# Shaping a minibinder against a Flavobacterium muramidase

This site on a Flavobacterium muramidase posed a problem of mixed chemistry. Its largely helical surface set leucine, valine and tyrosine among lysines, an arginine and acidic residues, so a binder had to cover greasy patches while accommodating charged groups that prefer water.

Target sequence: MKRFKIYFFIVTLLLISNANYATSVIPNNHFYIEQYKILAEKLSKEYKIPACIILGIAIVESASGTSKIARKLNNHFGFVGKNNVSWSRYKQYESIEDSYRDFCKKISQKAFYSKIKDSANYLEWIDKISKTGYSTAPKAWRKKITTTIVKHKLI

Starting minibinder sequence: PPSAEEILADPENRAEFKELAKAIPPDGESQLQLFKVLYLDDDEEMSPEEDEEAKAFFAKLLAE

A model of the two together, with the target as the first chain:
């Protein structure tokens, strides 16, 4: 068995043995969605980007707000940029809302945006965003975002 | 590039595609778009003939 499969089994066993794995995932994602749904809907209307895209990417990139860059830098979208810390190259925001707004602003400035703005076709949005170099693993990223949107019924 | 039938011959891919297809419009073009988003690398393209073969395959697969 390859090292990847052994690593996967070890991670799964540790999560099960120390905590109810399903319980810790479910409460965090549910609370995150309820906390930021209205903000995502507001920005969706303002920037003509589907709310499910805004929320789905925020969930994945911030681990539903639990990542260190989300908690310490208010950065829910993983953009690099200016900060006051020595341990990260990720952009520091004054608020979580500012990181959401920066995401929408940056997406609205991409060449593809004028062609698909106001479209509800979230698969097209996922495809176009992935092709801007948002992730170094675009196929895996597209699958993760799509799965998150469907699993949590963000549509 | 592998065909849609070859990619979805993997039981994990097939189960994944079936589950995610429930959350999109049930037409061939939407199913094709889902397939391409999930399984094609950025430099992979399908011909119009491959598109039509894939849509016919999805119709059979999702009717099960």
């Amino acid at each position: 068995m390859k090292r990847f499969k052994i690593y996967f089994f070890i991670v799964t066993l540790l999560l099960i043995s120390n905590a109810n794995y399903a319980t810790s995932v479910i409460p965090n994602n549910h609370f995150y969605i309820e906390q930021y749904k209205i903000l995502a809907e507001k920005l969706s209307k303002e920037y003509k980007i589907p709310a499910c895209i805004i929320l789905g990417i925020a969930i994945v990139e911030s681990a539903s707000g639990t990542s260190k860059i989300a908690r310490k830098l208010n950065n829910h979208f993983g953009f690099v940029g200016k900060n006051n810390v020595s341990w990260s190259r990720y952009k520091q925001y004054e608020s979580i809302e500012d990181s959401y707004r920066d995401f929408c602003k940056k997406i609205s400035q991409k060449a593809f945006y004028s062609k698909i703005k106001d479209s509800a076709n979230y698969l097209e949005w996922i495809d176009k965003i992935s092709k801007t170099g948002y992730s170094t693993a675009p196929k895996a990223w597209r699958k993760k975002i799509t799965t998150t949107i469907v699993k949590h019924k963000l549509i | 590039p592998p065909s849609a039938e070859e990619i979805l011959a993997d039981p994990e891919n097939r189960a994944e595609f079936k589950e995610l297809a429930k959350a999109i419009p049930p037409d061939g073009e939407s199913q094709l778009q889902l397939f391409k988003v999930l399984y094609l690398d950025d430099d992979e393209e399908m011909s119009p003939e491959e598109d039509e073969e894939a849509k016919a395959f999805f119709a059979k697969l999702l009717a099960e």

All structures and binding outcomes here were computed, and would need experiments to confirm them.

The 64-residue binder met the target through helix 2, helix 3 and the following loop. Each step made one replacement in the running best. Residues numbered above 100 belong to the target, and the rest to the binder.

## 1. Asp41Gln

The Asp41Gln variant was predicted to bind the target worse. In the binder's loop, Asp41 had formed a salt bridge with the target's Lys139. Glutamine still touched that lysine, but its neutral amide could not pair with it as a carboxylate does, which likely explained the loss.

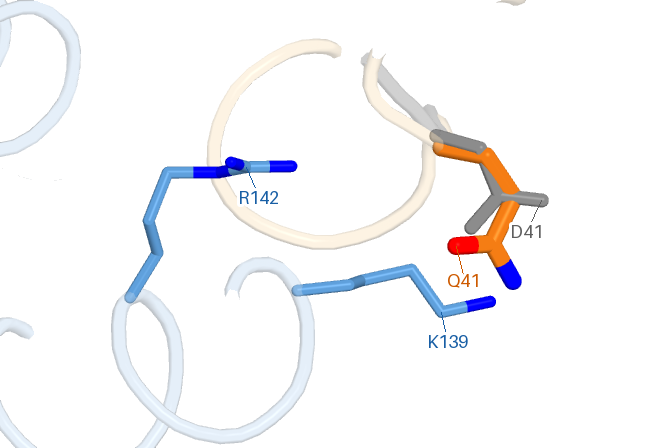
Asp41Gln near Lys139 and Arg142, with the old side chain gray, the new one orange and target residues blue. These views use one predicted model apiece and draw its polar contacts as dashes; only those that persist from model to model count as bonds in the text.

## 2. Gln33His

Gln33His pushed predicted binding downward. On helix 3, Gln33 had hydrogen-bonded to Asn121 and rested against Leu123. Histidine kept the leucine contact and reached Glu124 but lost the hydrogen bond, perhaps because its ring could not place a polar atom where the flexible amide had.

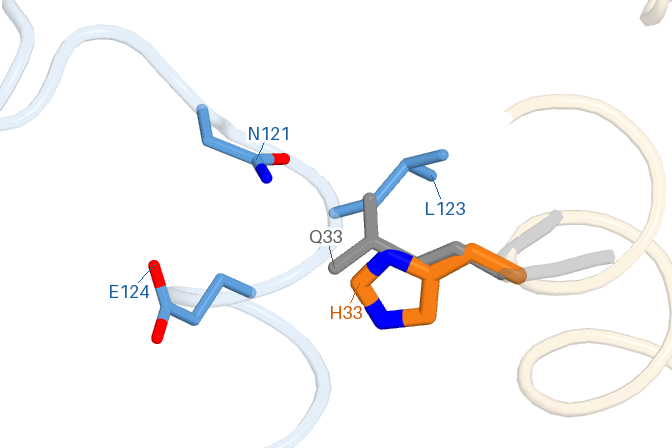
Gln33His beside the target's Asn121, Leu123 and Glu124.

## 3. Glu16Tyr

Relative to the running best, Glu16Tyr was expected to bind far worse. Glu16, on helix 2, had lain against Lys143 and formed a salt bridge with it. With tyrosine, the binder could not be placed reliably. Losing the charge was a plausible cause, though the ring's bulk may also have mattered.

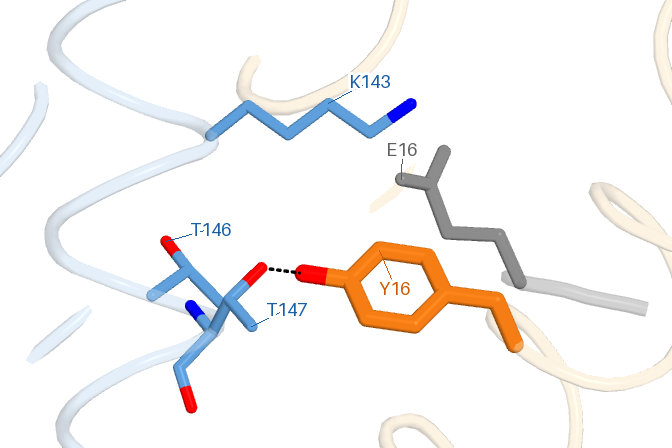
Glu16Tyr with the target's Lys143, Thr146 and Thr147.

## 4. Ala23Gln

Once Ala23Gln was made, the modelled interaction was severely undermined. Ala23, on helix 2, had touched Val150 while its backbone hydrogen-bonded to Tyr122. The variant gave no trustworthy bound arrangement, suggesting that a long side chain did not fit where the backbone came so close.

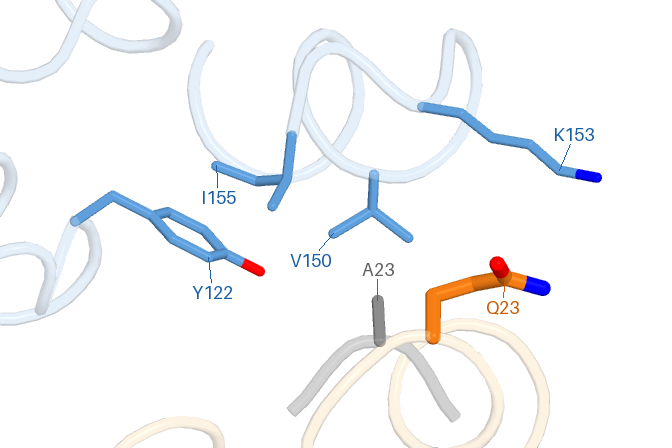
Ala23Gln among the target's Tyr122, Val150, Lys153 and Ile155.

## 5. Ile24Thr

The Ile24Thr variant came out with better predicted binding and became the running best. Ile24, in a loop, had only grazed Tyr122 and Leu123, and threonine made no lasting target contact. A smaller, more polar residue may have suited this spot, but the contacts did not explain the gain.

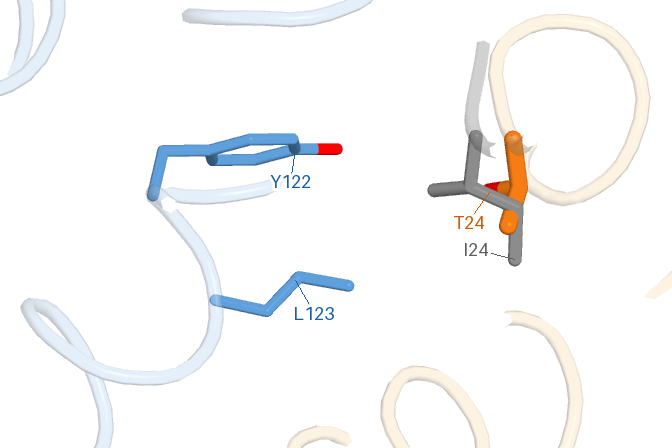
Ile24Thr near the target's Tyr122 and Leu123.

## 6. Leu34Val

Leu34Val drove computed binding sharply downward. Leu34, on helix 3, had nestled against the target's Leu123, and with valine no dependable complex emerged. Valine is also hydrophobic, but it is shorter and less comfortable in helices, so it may have lost reach or unsettled the helix.

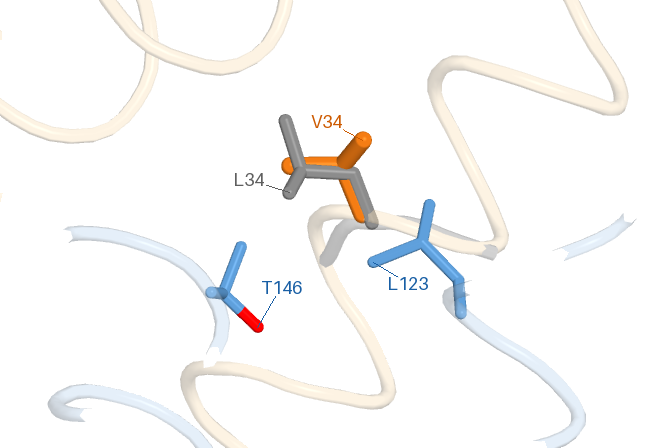
Leu34Val with the target's Leu123 and Thr146.

## 7. Leu38Phe

Compared with the running best, Leu38Phe was predicted to bind far worse. Leu38, on helix 3, had fitted against Lys143 and Thr146, both of which offer nonpolar carbons beside their polar groups. Phenylalanine left the binder's placement uncertain, possibly because its rigid ring was too large for that space.

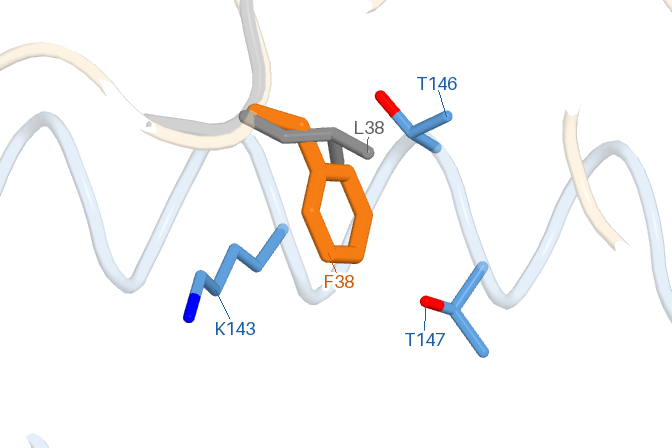
Leu38Phe beside the target's Lys143, Thr146 and Thr147.

## 8. Asp42Met

With Asp42Met in place, the computed interaction was greatly weakened. In the running best, the loop residue Asp42 touched Lys131 and Pro138 and formed a salt bridge with Arg142. Methionine kept the first two contacts and added Ser130, but lost the bridge. Extra contact apparently could not replace charge pairing.

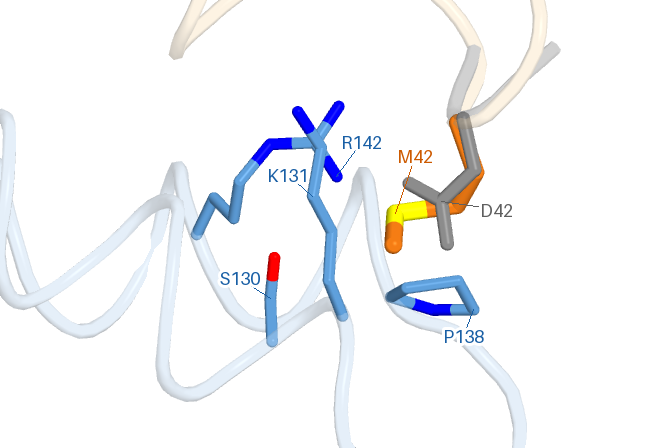
Asp42Met among the target's Ser130, Lys131, Pro138 and Arg142.

## 9. Leu40Asp

For the Leu40Asp variant, the prediction was far worse binding. Both residues made the same backbone hydrogen bond from the loop to Arg142, so the contacts left the drop unexplained. Aspartate gained no salt bridge, and a third consecutive acid beside Asp41 and Asp42 may have strained the loop.

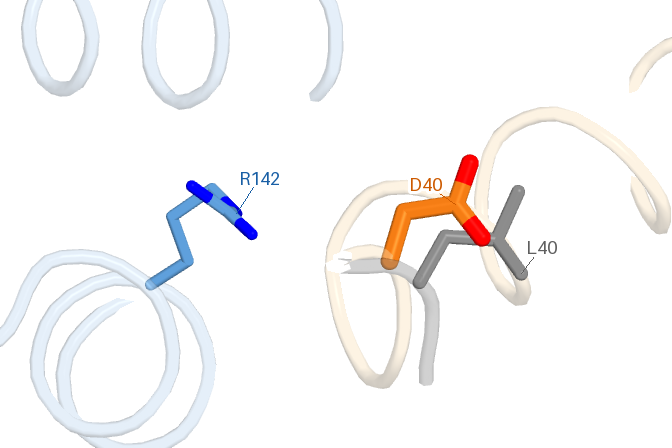
Leu40Asp next to the target's Arg142.

## 10. Asp10Asn

Asp10Asn pushed predicted binding upward and was carried forward alongside Ile24Thr. Neither residue at this loop position made steady contact with the target. Removing a negative charge might have helped the binder's own structure, but the interface offered no explanation.

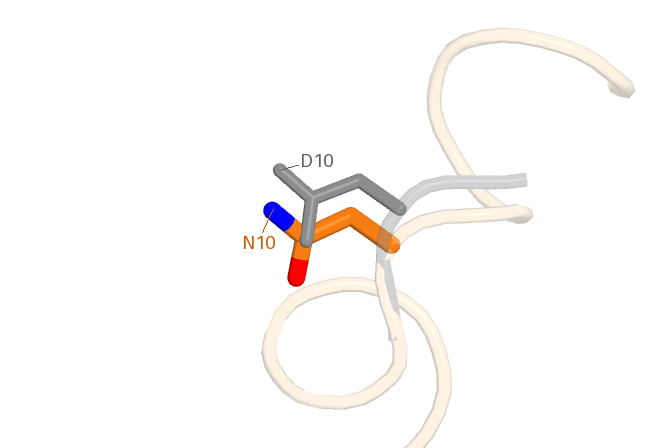
Asp10Asn, with no target residue close enough to be drawn.

## 11. Ala23Gly

Relative to the running best, Ala23Gly was expected to bind better, and it was kept. By then, Ala23 touched Val150 but no longer showed its backbone hydrogen bond to Tyr122. Glycine gave up the valine contact and regained the bond, while the binder's Leu20 picked up Thr147. Removing the methyl group probably let helix 2 settle closer.

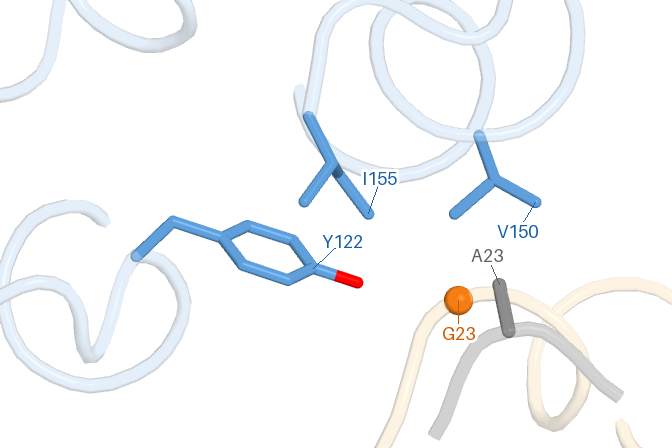
Ala23Gly with the target's Tyr122, Val150 and Ile155.

## 12. Gly23Trp

Once Gly23Trp was made, the predicted interaction was badly undermined. Tryptophan leaned on Val150 and Lys153, but the bond to Tyr122 disappeared and the binder shifted on the target. Together with the glutamine result, this suggested that close approach mattered more here than added surface.

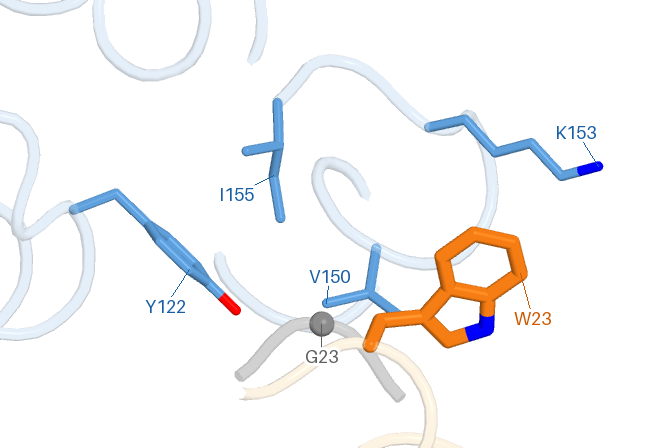
Gly23Trp among the target's Tyr122, Val150, Lys153 and Ile155.

## 13. Ser30Leu

The Ser30Leu variant was computed to bind far worse. Ser30, on helix 3, had only brushed Leu123. Leucine made fuller contact there, but Gly23 lost its backbone hydrogen bond to Tyr122. The added bulk may have propped that part of the binder away from the target.

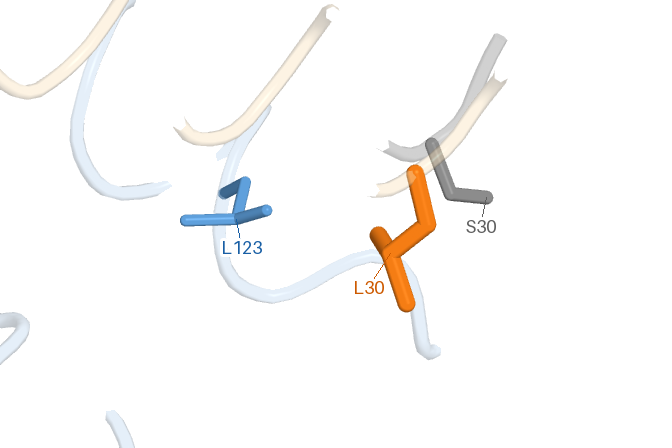
Ser30Leu beside the target's Leu123.

## 14. Gln33Ser

Gln33Ser sent modelled binding downward. Serine still touched Leu123 but made no hydrogen bond to Asn121, presumably being too short. Histidine had lost the same bond, so polarity alone seemed insufficient without glutamine's reach and geometry.

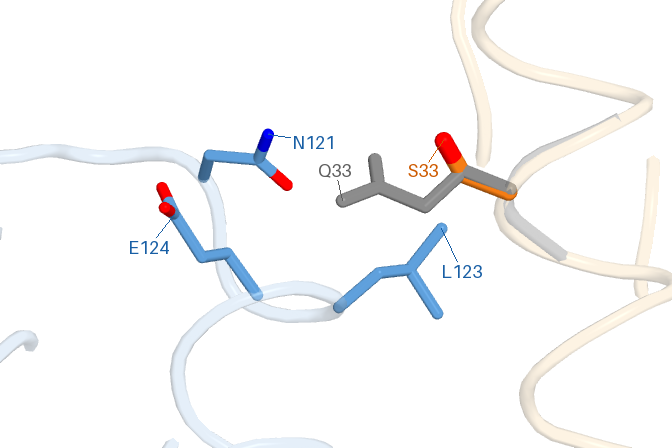
Gln33Ser near the target's Asn121, Leu123 and Glu124.

## 15. Val37Tyr

Against the running best, Val37Tyr was predicted to bind far worse. Val37, on helix 3, had sat against Leu123 and Arg142, with its backbone hydrogen-bonded to that arginine. Tyrosine yielded no reliable bound structure, likely because its ring overcrowded a spot suited to a compact side chain.

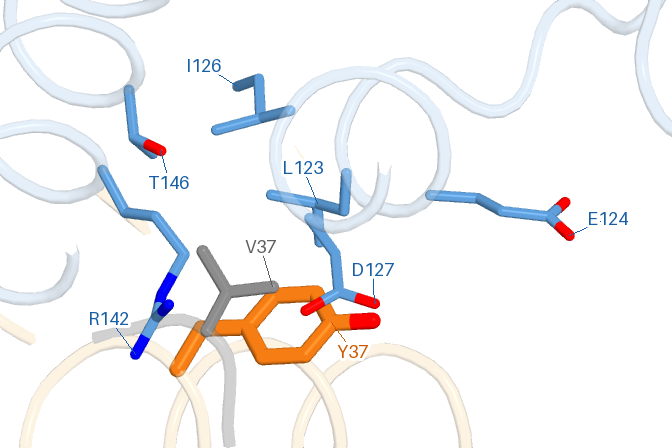
Val37Tyr with the target's Leu123, Glu124, Ile126, Asp127, Arg142 and Thr146.

## 16. Val37Met

After Val37Met, the modelled interaction was weakened. Methionine retained valine's contacts and added Ile126, Asp127 and Thr146, and Leu20 also reached Thr146. However, Leu38 lost Thr146 and Asp42 lost Pro138. The flexible chain seemed easier to accommodate than tyrosine, yet still appeared to displace useful contacts.

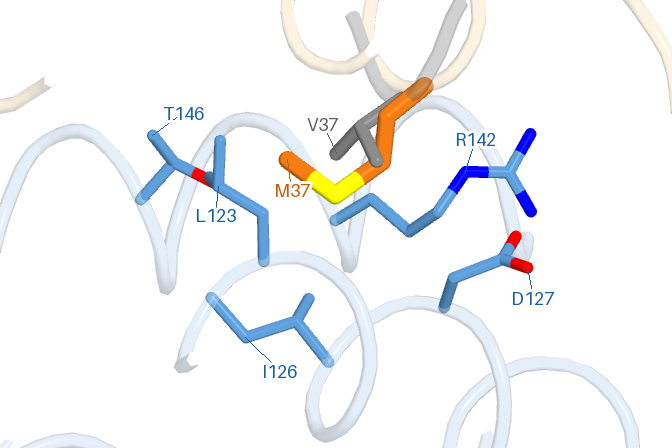
Val37Met among the target's Leu123, Ile126, Asp127, Arg142 and Thr146.

## 17. Asp41Trp

For the Asp41Trp variant, predicted binding was far worse. Tryptophan lay against Lys139 without a salt bridge, and a new backbone hydrogen bond from the binder's Tyr39 to that lysine did not compensate. As with glutamine, the missing charge was the likely cause, with bulk perhaps deepening the loss.

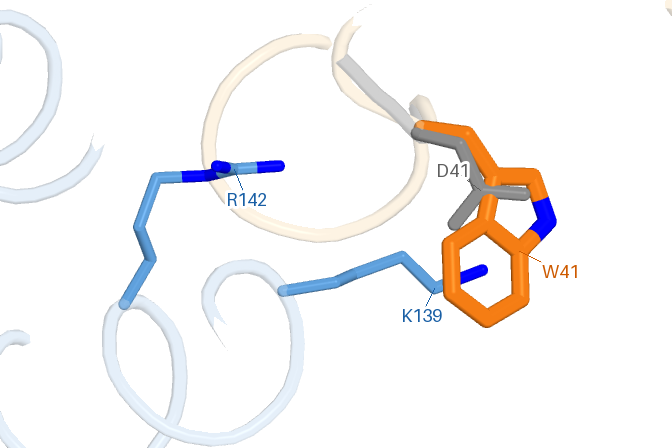
Asp41Trp beside the target's Lys139 and Arg142.

## What this target wants from a binder

The best design combined Asp10Asn/Ala23Gly/Ile24Thr and was predicted to bind far better than the start, with a confidently modelled interface.

Final sequence: PPSAEEILANPENRAEFKELAKGTPPDGESQLQLFKVLYLDDDEEMSPEEDEEAKAFFAKLLAE

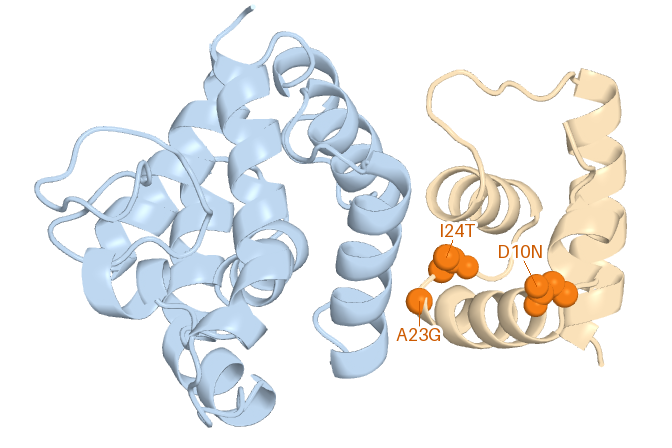
The final complex, with the target pale blue, the binder pale orange and side chains that differ from the start as orange spheres.

The predictions favored acidic binder residues paired with specific target charges: Glu16 with Lys143, Asp41 with Lys139 and Asp42 with Arg142. They also favored fitted aliphatic side chains, with Leu34 and Val37 against Leu123, and Leu38 against Lys143 and Thr146. Leu20 covered Thr147 and Val150, although it was never varied.

Hydrogen bonds completed the interface. Glutamine at 33 reached Asn121, glycine at 23 brought the backbone to Tyr122, and the backbones of Val37 and Leu40 held Arg142. Asparagine at 10 and threonine at 24 were preferred without any steady target contact.

The predictions argued against removing the paired acids, adding another at 40, shortening Leu34, or putting bulkier residues at 23, 30, 37 or 38. Extra contact did not pay when it cost a salt bridge, a hydrogen bond or a neighbor's fit.